Substitutions in a nanobody against a chromo domain-containing protein

The target is a eukaryotic chromo domain-containing protein, and the binder is a nanobody (VHH).

Target sequence: MAGAAVENGGEDKRAAEGGMNADESPYSEGDRVMIPLHSLIYEAKIEKSAFDSKNGWKYFVHYMGWNKKYDEWMPYASLKKFDDSVKLTKPRQQGAQQKKRKREVSDEDFENMCKISLPTLMKNKLVEEWDAITRDGKLIDLPKTKEATVGQILAQFEELVESREPWPEICSGLKGYFNKTLKTMLLYPQEREQADKLLKGKTLPSDVYGAEHLVRLFLKLPAILPYTNLNEESLVALVARLQSIVTFIKEQAATLYDEL

Starting nanobody: QVQLVESGGGLVQAGGSLRLSCAASGYTSSIDYTGWYRQAPGKERELVAGIGSDDGSTYYADSVKGRFTISRDNAKNTVYLQMNSLKPEDTAVYYCAAFDLIAWFYIYWGQGTQVTVSS

In silico complex, binder last:
């Protein structure tokens, strides 16, 4: 059997059973749809459809205004009919850097400049985590030990660079963004109940979670960064600095990662 | 879509060698990582080797380190698993898996190829 697609997003598995009739697809190619992801709602277009006897109808969607490399297969239950009255999340307009009269750069070229290279060690950890969490129902033990939390990882890195500018601001910003996005962007559905139990009250994700989840943020950032207000030089500089933090985590991996 | 076709499996005596191939076709530019899994009867699948698309760095499970070598031929969109010094415990169905990590683990699987190591 050819490979199976992995469902994406924070969807309740009970809601995913719709669209099990092979003879009738709920959506057609070319349809506009809405995709609720990470507490936001995105507009997309259906490019392809396929029926899987095990999983039902799924759709290859293009997020409107995004690079085609982000097109992905989505299960029926992850889609909603397009509704003009719903406030949609829109990516930043192509060519935002052109207002500054700088060199013209395609959206694909700009996203390549935002690419953060993950060492194969980290890619392997991501694959092992996916396998253990989604197939075997395992969870990463949380809270992490004090020395291995995101807050402490970034504090240790800041100490290594002797708090030189611009590192305090970068580390603080990354920590803040991690705290804001952990529950909405960085969790498998299987991890959500654990997060709800651990993040009650004023508990910050950066005091509970560690490298495993921080690396997921680095994986997601290239999709977001091109659509900010940053010019090309600022993005290149930020990416280089984030790359240094990735390298630090790689060098400390034996102490930062848990075994699953 | 990406399609994967494995080949190279078969029956081999202990101590022998086999080379598995995983040929990819379709929209392969999105693949970040390719791995070889194996699954023996009654056991969970195991990632035995992996290779990153960007830098070609490799990973091996401890059970195969020093005996198996993963490699890639970009011109052919093919990933290989050279398996040397085979043992009966290496008997399993071997699967190629190609990962699009940016698409949040959209994964393409091959159909698998049987490797049987006789003692």
């Amino acid at each position: 059997m050819a490979g199976a697609a992995v469902e994406n997003g924070g969807e309740d598995k009970r809601a995913a059973e719709g669209g099990m009739n092979a003879d009738e697809s709920p959506y057609s190619e070319g349809d506009r749809v809405m995709i609720p992801l990470h507490s936001l709602i995105y507009e997309a277009k259906i490019e392809k459809s396929a029926f899987d006897s095990k999983n039902g109808w799924k759709y290859f969607v293009h997020y409107m205004g995004w690079n085609k490399k982000y097109d992905e297969w989505m299960p029926y239950a992850s889609l909603k009919k397009f509704d003009d009255s719903v406030k949609l999340t829109k990516p930043r307009q192509q060519g935002a850097q052109q207002k500054k009269r700088k060199r013209e750069v395609s959206d694909e070229d700009f996203e390549n400049m935002c690419k953060i290279s993950l060492p194969t060690l980290m890619k392997n950890k991501l694959v092992e985590e996916w396998d253990a969490i989604t197939r075997d129902g395992k969870l990463i033990d949380l809270p992490k030990t004090k020395e291995a939390t995101v807050g402490q990882i970034l504090a240790q890195f800041e100490e290594l660079v002797e708090s030189r500018e611009p590192w305090p601001e970068i580390c603080s910003g990354l920590k803040g963004y991690f705290n804001k996005t952990l529950k909405t962007m960085l969790l498998y559905p299987q991890e959500r109940e654990q997060a709800d139990k651990l993040l009650k009250g004023k508990t910050l994700p950066s005091d509970v979670y560690g490298a495993e989840h921080l690396v997921r943020l680095f994986l997601k950032l290239p999709a977001i960064l091109p659509y900010t207000n940053l010019n090309e030089e600022s993005l290149v500089a930020l990416v280089a600095r984030l790359q240094s933090i990735v390298t630090f985590i790689k060098e400390q991996a034996a102490t930062l990662y848990d075994e699953l | 879509q990406v399609q994967l076709v494995e080949s190279g499996g078969g029956l081999v005596q202990a101590g022998g060698s086999l080379r598995l191939s995983c040929a990819a076709s379709g929209y392969t530019s999105s693949i970040d990582y390719t791995g070889w899994y194996r699954q023996a009867p009654g056991k969970e699948r195991e990632l035995v080797a992996g290779i990153g698309s960007d830098d070609g760095s490799t990973y091996y499970a401890d059970s195969v380190k020093g005996r198996f070598t993963i490699s890639r031929d970009n011109a052919k969109n093919t990933v290989y698993l050279q398996m040397n010094s085979l043992k009966p415990e290496d008997t399993a169905v071997y699967y190629c898996a190609a990962f699009d990590l940016i698409a949040w683990f959209y994964i393409y699987w091959g159909q698998g190829t049987q490797v049987t190591v006789s003692s």

The site centers on a helical stretch of the target from T120 to D136, with nearby loops at K115 to P119 and L186 to Y188 and further helical residues at R216 to K220. It mixes polar and charged side chains with hydrophobic ones such as L126, V127 and W130. Numbering is sequential along each chain, not an antibody scheme.

Nothing is measured in a lab: every structure and every effect is computed. Each step is compared with the reference, the best design so far. Substitutions are always in the binder.

Carrying Y27->I, Y33->F and S57->P, the nanobody is predicted to bind far more weakly than the start. The variant has no reliable pose, so only the old contacts offer clues. In CDR1, Y33 lies against target K123, N124 and V127 and hydrogen-bonds to N124, a bond phenylalanine cannot make. Proline constrains CDR2 where S57 meets target T120, while Y27 has no lasting target contact. Blame cannot be divided, and the reference stands.

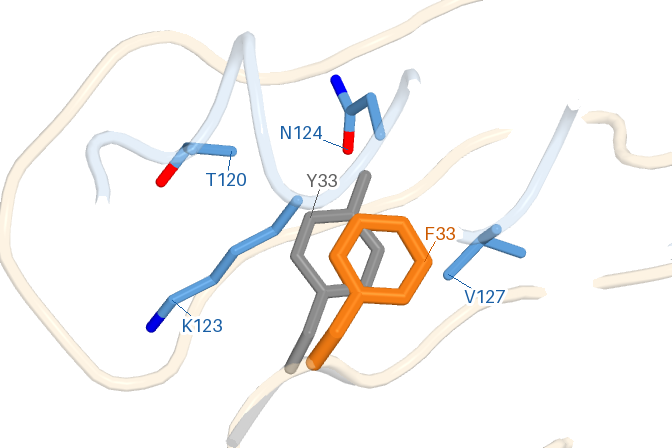
Y33->F beside target T120, K123, N124 and V127, with the old side chain gray, the new one orange and target residues blue. Only one of the repeated predictions is pictured each time, with dashes for its possible hydrogen bonds; the description keeps to bonds found in a majority of the models.

Next come D55->E and F99->G, which are expected to hurt binding badly. Again the binder finds no dependable placement. D55 in CDR2 hydrogen-bonds to target T120, and glutamate may be too long for that geometry. F99 in CDR3 covers target V127 and W130, which glycine cannot do. Neither is kept.

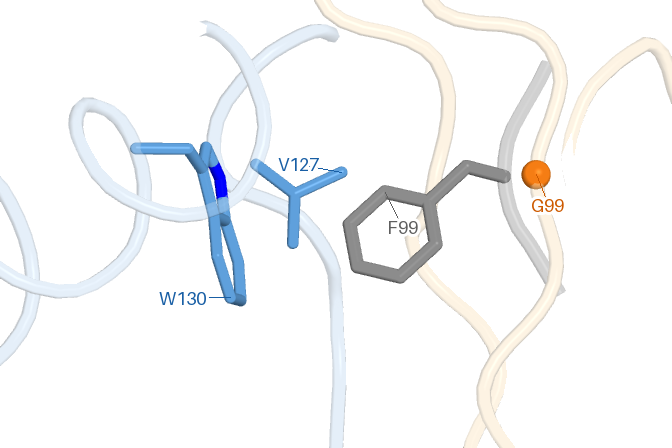
F99->G with target V127 and W130.

When L101->F, A103->Y and F105->P are introduced in CDR3, the modelled complex is tighter. F101 keeps leucine's partners, target K123 and L219, and Y103 finds no regular partner. P105 retains target Y188 but gives up L126, V127 and W130. As the pose moves, binder W104 takes over L126 and W130, adds a hydrogen bond to Y188 and leaves K220. The smaller proline may make room for its neighbor, though no substitution is tested alone. This becomes the reference.

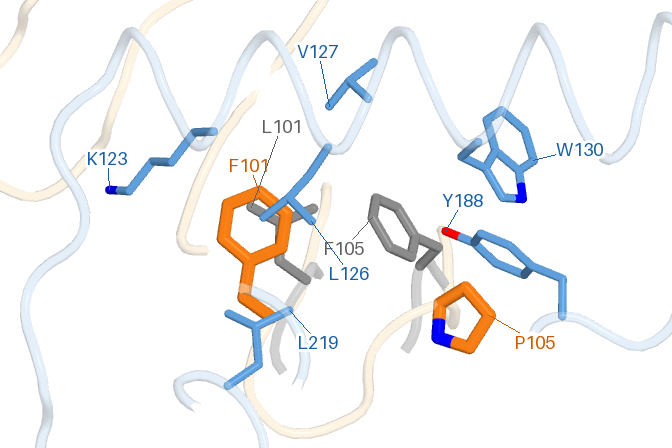
F105->P and L101->F among target K123, L126, V127, W130, Y188 and L219.

With Y27->I, W104->G and I107->W, the nanobody is probably a much weaker binder. No trustworthy pose emerges. Glycine removes the indole that spans target L126, V127, W130, Y188 and L219, while tryptophan at 107 may crowd target W130, which isoleucine already touches. Y27 also loses a hydrogen bond to residue E108. The set is dropped.

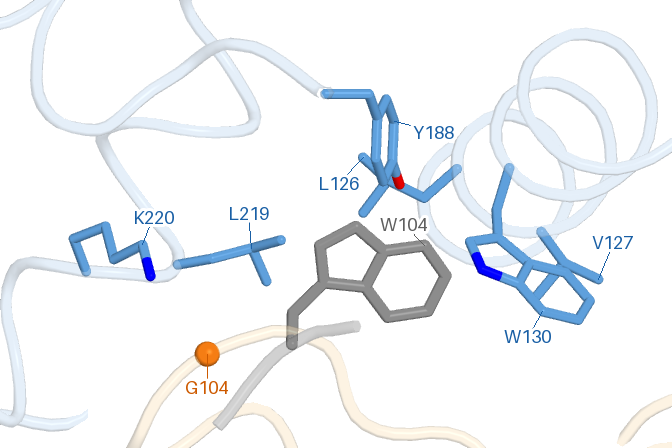
W104->G facing target L126, V127, W130, Y188, L219 and K220.

Now consider Y33->F, Y59->K and F101->I. Together they sharply reduce predicted binding and leave the pose uncertain. The hydroxyl that bonds to target N124 goes again, lysine replaces the CDR2 ring resting on that same asparagine, and isoleucine offers less surface to target K123 and L219. Any of these could matter, and none is carried forward.

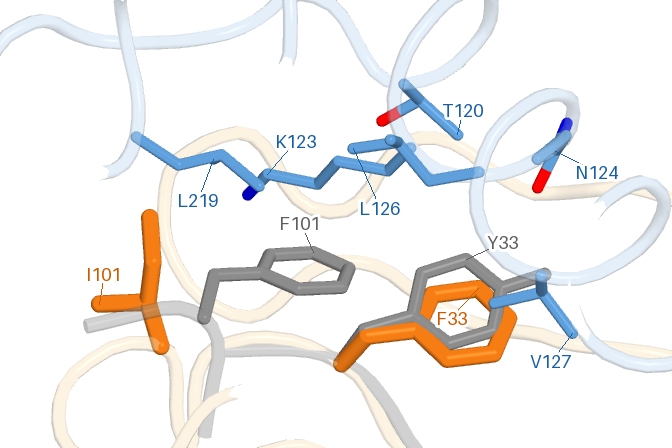
F101->I and Y33->F, with the variant laid onto the earlier pose, near target T120, K123, N124, L126, V127 and L219.

When S57->G is introduced alone, the computed complex is far tighter. Serine sits against target T120, whereas glycine only grazes it. The binder resettles, with D55 gaining a hydrogen bond to the T120 backbone and D54 one to target S117. Framework E44 also moves away from the like charge of target D136. Removing the side chain probably lets CDR2 fit more closely around the start of the helix. G57 joins the reference.

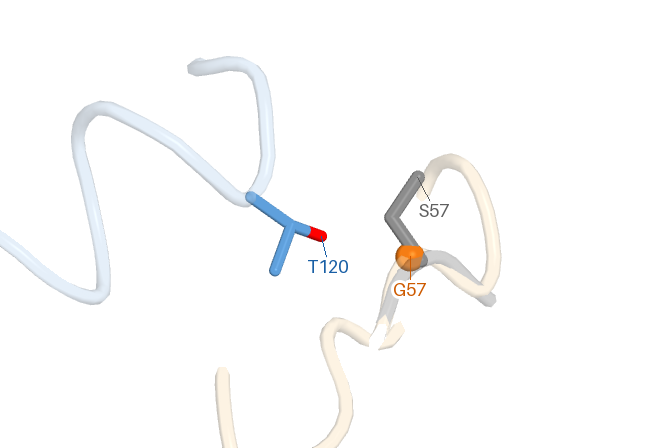
S57->G at target T120, with the old binder laid onto the new pose.

Carrying D32->E, the nanobody is expected to bind about as well as the reference. Both CDR1 acids form a salt bridge with target K115 and use their backbone to hydrogen-bond to K123. The longer glutamate adds a salt bridge and packing with K123 in a shifted pose. Extra ion pairs may be worth little among flexible, solvated lysines. D32 stays.

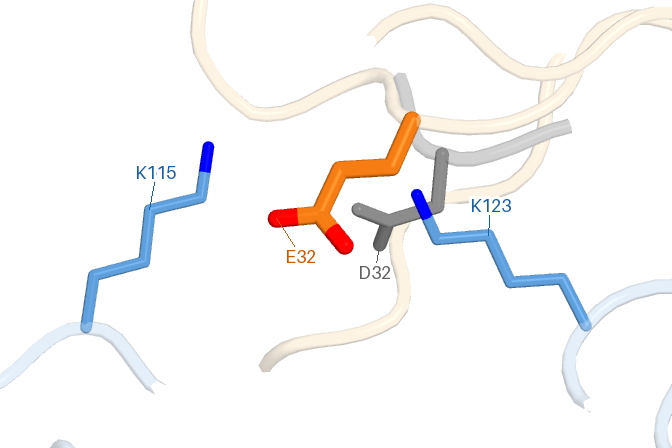
D32->E with target K115 and K123.

The next step pairs Y59->W with W104->F, and it helps predicted binding. The larger ring at 59 extends from target N124 to E128. F104 keeps target W130 but loses L126, V127, L219 and the hydrogen bond to Y188 as the pose changes. Broader coverage at 59 may compensate, but the contacts do not fully explain the gain. Both enter the reference.

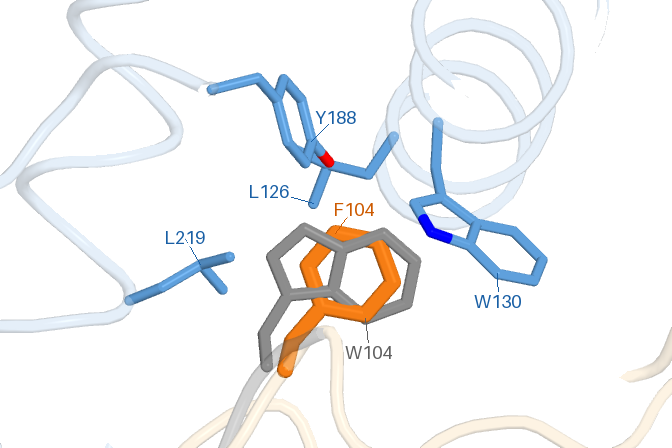
W104->F near target L126, W130, Y188 and L219, with the old binder laid onto the new pose.

When S53->N, G57->S and Y103->F are introduced, the modelled complex is far weaker. Position 53 only brushes target K123 either way, and F103 picks up target L37 and Y70. Serine at 57 replaces glycine's backbone hydrogen bond to target T120 with simple packing, and D55 loses its bond to the T120 backbone. Since this reverses the earlier glycine substitution, S57 is the leading suspect. The reference is unchanged.

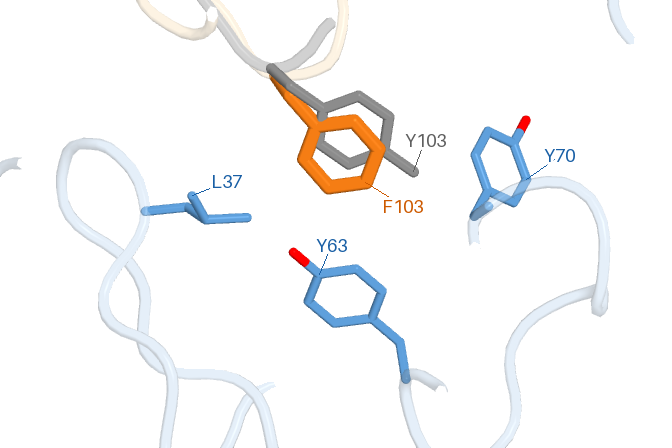
Y103->F near target L37, Y63 and Y70, with the old binder laid onto the new pose.

Carrying S29->V, S30->P and G52->F, the nanobody is probably a far weaker binder. Its placement is unresolved. The two CDR1 serines have little to do with the target, though proline could distort their loop. G52 in CDR2 hydrogen-bonds to target T120 through its backbone, and a phenyl ring may not fit at such close range. All three are discarded.

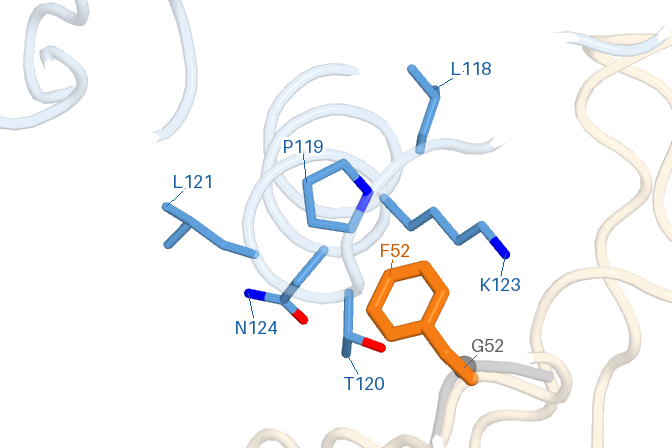
G52->F, with the variant laid onto the earlier pose, beside target L118, P119, T120, L121, K123 and N124.

Take D32->T with D55->N. The pair is predicted to hurt binding greatly. Each removes a negative charge, and no convincing pose remains. Threonine cannot keep the salt bridge to target K115. D55 bonds to both the side chain and backbone of target T120, and asparagine, with one acceptor oxygen turned into a donor, may not manage both. The aspartates stay.

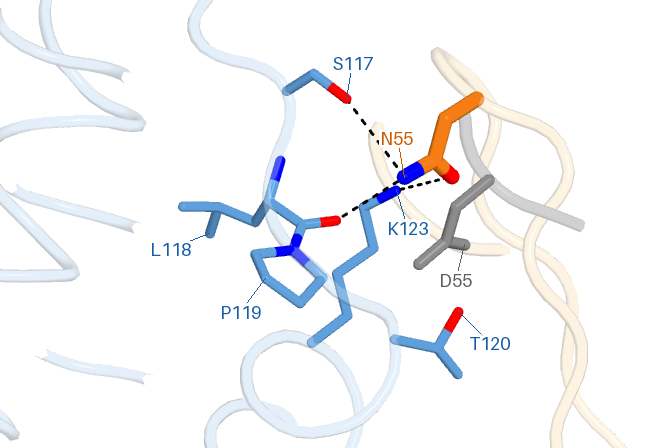
D55->N with target S117, L118, P119, T120 and K123.

When T58->A, I102->S and I107->V are introduced, the predicted complex is tighter. All three side chains shrink. Position 58 remains marginal to target T120, V107 still meets target W130, and S102 gives up target K115 and P222 for a faint touch on L219. In the adjusted pose, binder S53 bonds to target K123, D54 trades S117 for the L118 backbone, and F99 gains W130, although contacts from E44 to R135 and W59 to E128 lapse. Less bulk may allow better seating. The trio becomes the reference.

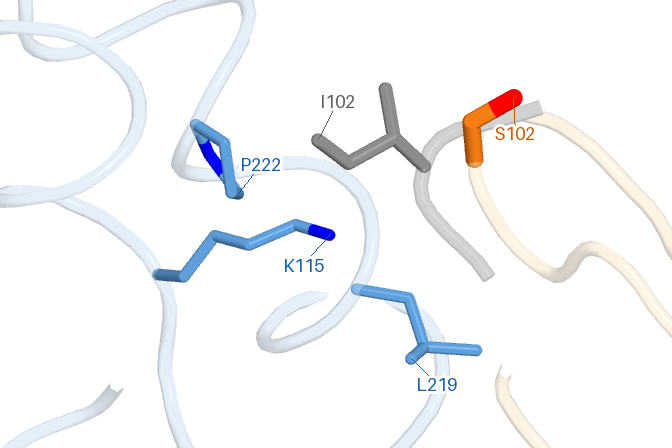
I102->S near target K115, L219 and P222.

With S53->R, F99->I and Y103->D, the binder is probably no different from the reference. Arginine loses the hydrogen bond to target K123, isoleucine leaves W130 and hardly reaches V127, and the backbone bond from 103 to target K220 disappears. New packing by binder L47 on V127, F104 on L126 and E44 on R135 may offset these and other losses. The reference is retained.

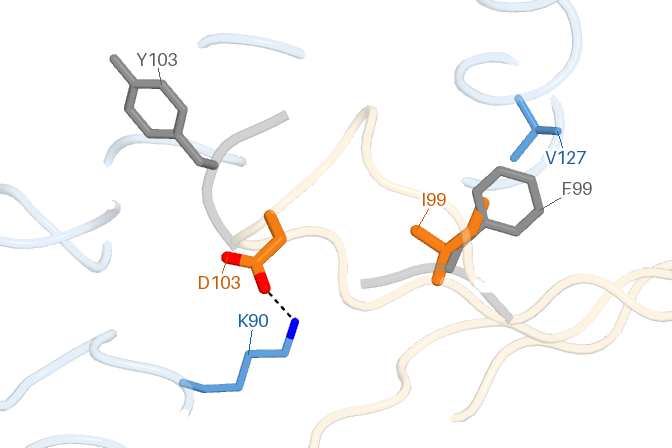
Y103->D and F99->I with target K90 and V127, the old binder laid onto the new pose.

Next are Y33->L and W59->D, which greatly weaken computed binding. Leucine only skims the helix and cannot hydrogen-bond to target N124. D59 keeps a bond to N124 but loses the ring's packing and brings a negative charge near target E128. The displaced binder also loses the hold of framework Y37 and R45 on target D131. Poorer packing and repulsion are both plausible causes, and neither substitution is kept.

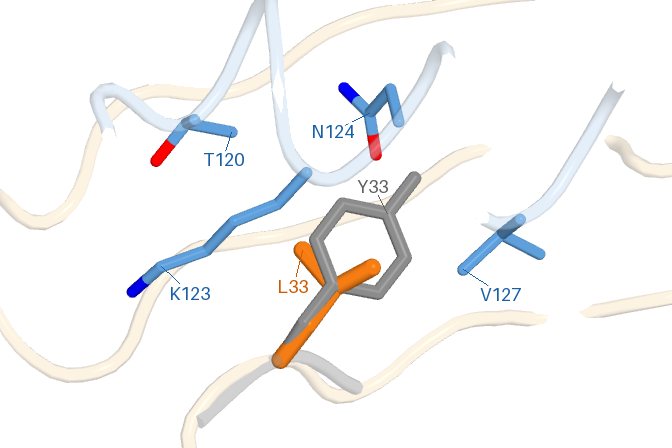
Y33->L facing target T120, K123, N124 and V127, with the old binder laid onto the new pose.

When S53->P is introduced, the modelled complex is weaker. The hydrogen bond to target K123 goes, along with the bonds from binder G52 to target T120 and D54 to the L118 backbone. Arginine also lost the K123 bond, in a variant with no net penalty, so proline's constraint on the CDR2 backbone may be the greater problem. S53 stays.

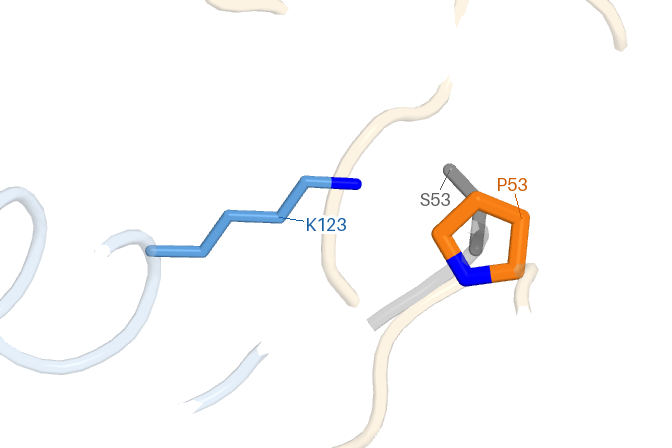
S53->P beside target K123, with the old binder laid onto the new pose.

The best design carries S57->G, T58->A, Y59->W, L101->F, I102->S, A103->Y, W104->F, F105->P and I107->V. It is predicted to bind far better than the start, with a confidently modelled interface.

Final nanobody: QVQLVESGGGLVQAGGSLRLSCAASGYTSSIDYTGWYRQAPGKERELVAGIGSDDGGAWYADSVKGRFTISRDNAKNTVYLQMNSLKPEDTAVYYCAAFDFSYFPYVYWGQGTQVTVSS

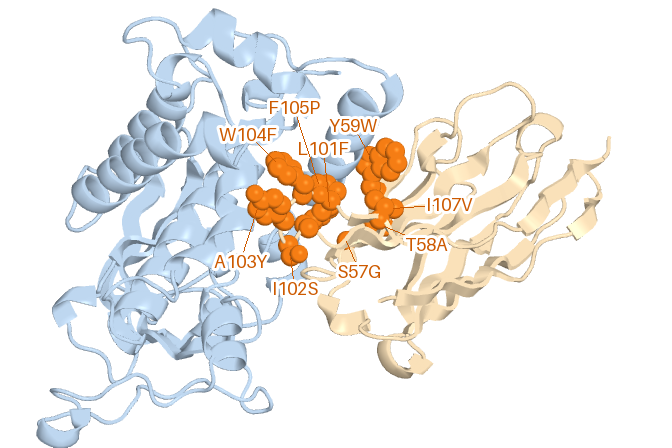
The whole final complex, with the target pale blue, the binder pale orange and side chains that differ from the start as orange spheres.

The predictions favor a compact, polar CDR2 around target L118 to K123: glycines at 52 and 57, serine at 53 and aspartates at 54 and 55. G57 has the clearest support, since it is tested alone. Along the helix they favor Y33 and W59, rings that both pack and hydrogen-bond at target N124, and an acid of either length at 32. Framework Y37 and R45 hold target D131.

For the target's hydrophobic patch of L126, V127, W130, L186 to Y188 and L219, the predictions favor a CDR3 with rings at 101 and 104, a hydrophobic residue at 99, and smaller residues at 102, 105 and 107. They disfavor proline at 53 and serine at 57. On evidence from combined substitutions only, they also argue against replacing Y33 or D55, adding bulk at 52, placing a charge at 59, or cutting 99 or 104 back to glycine.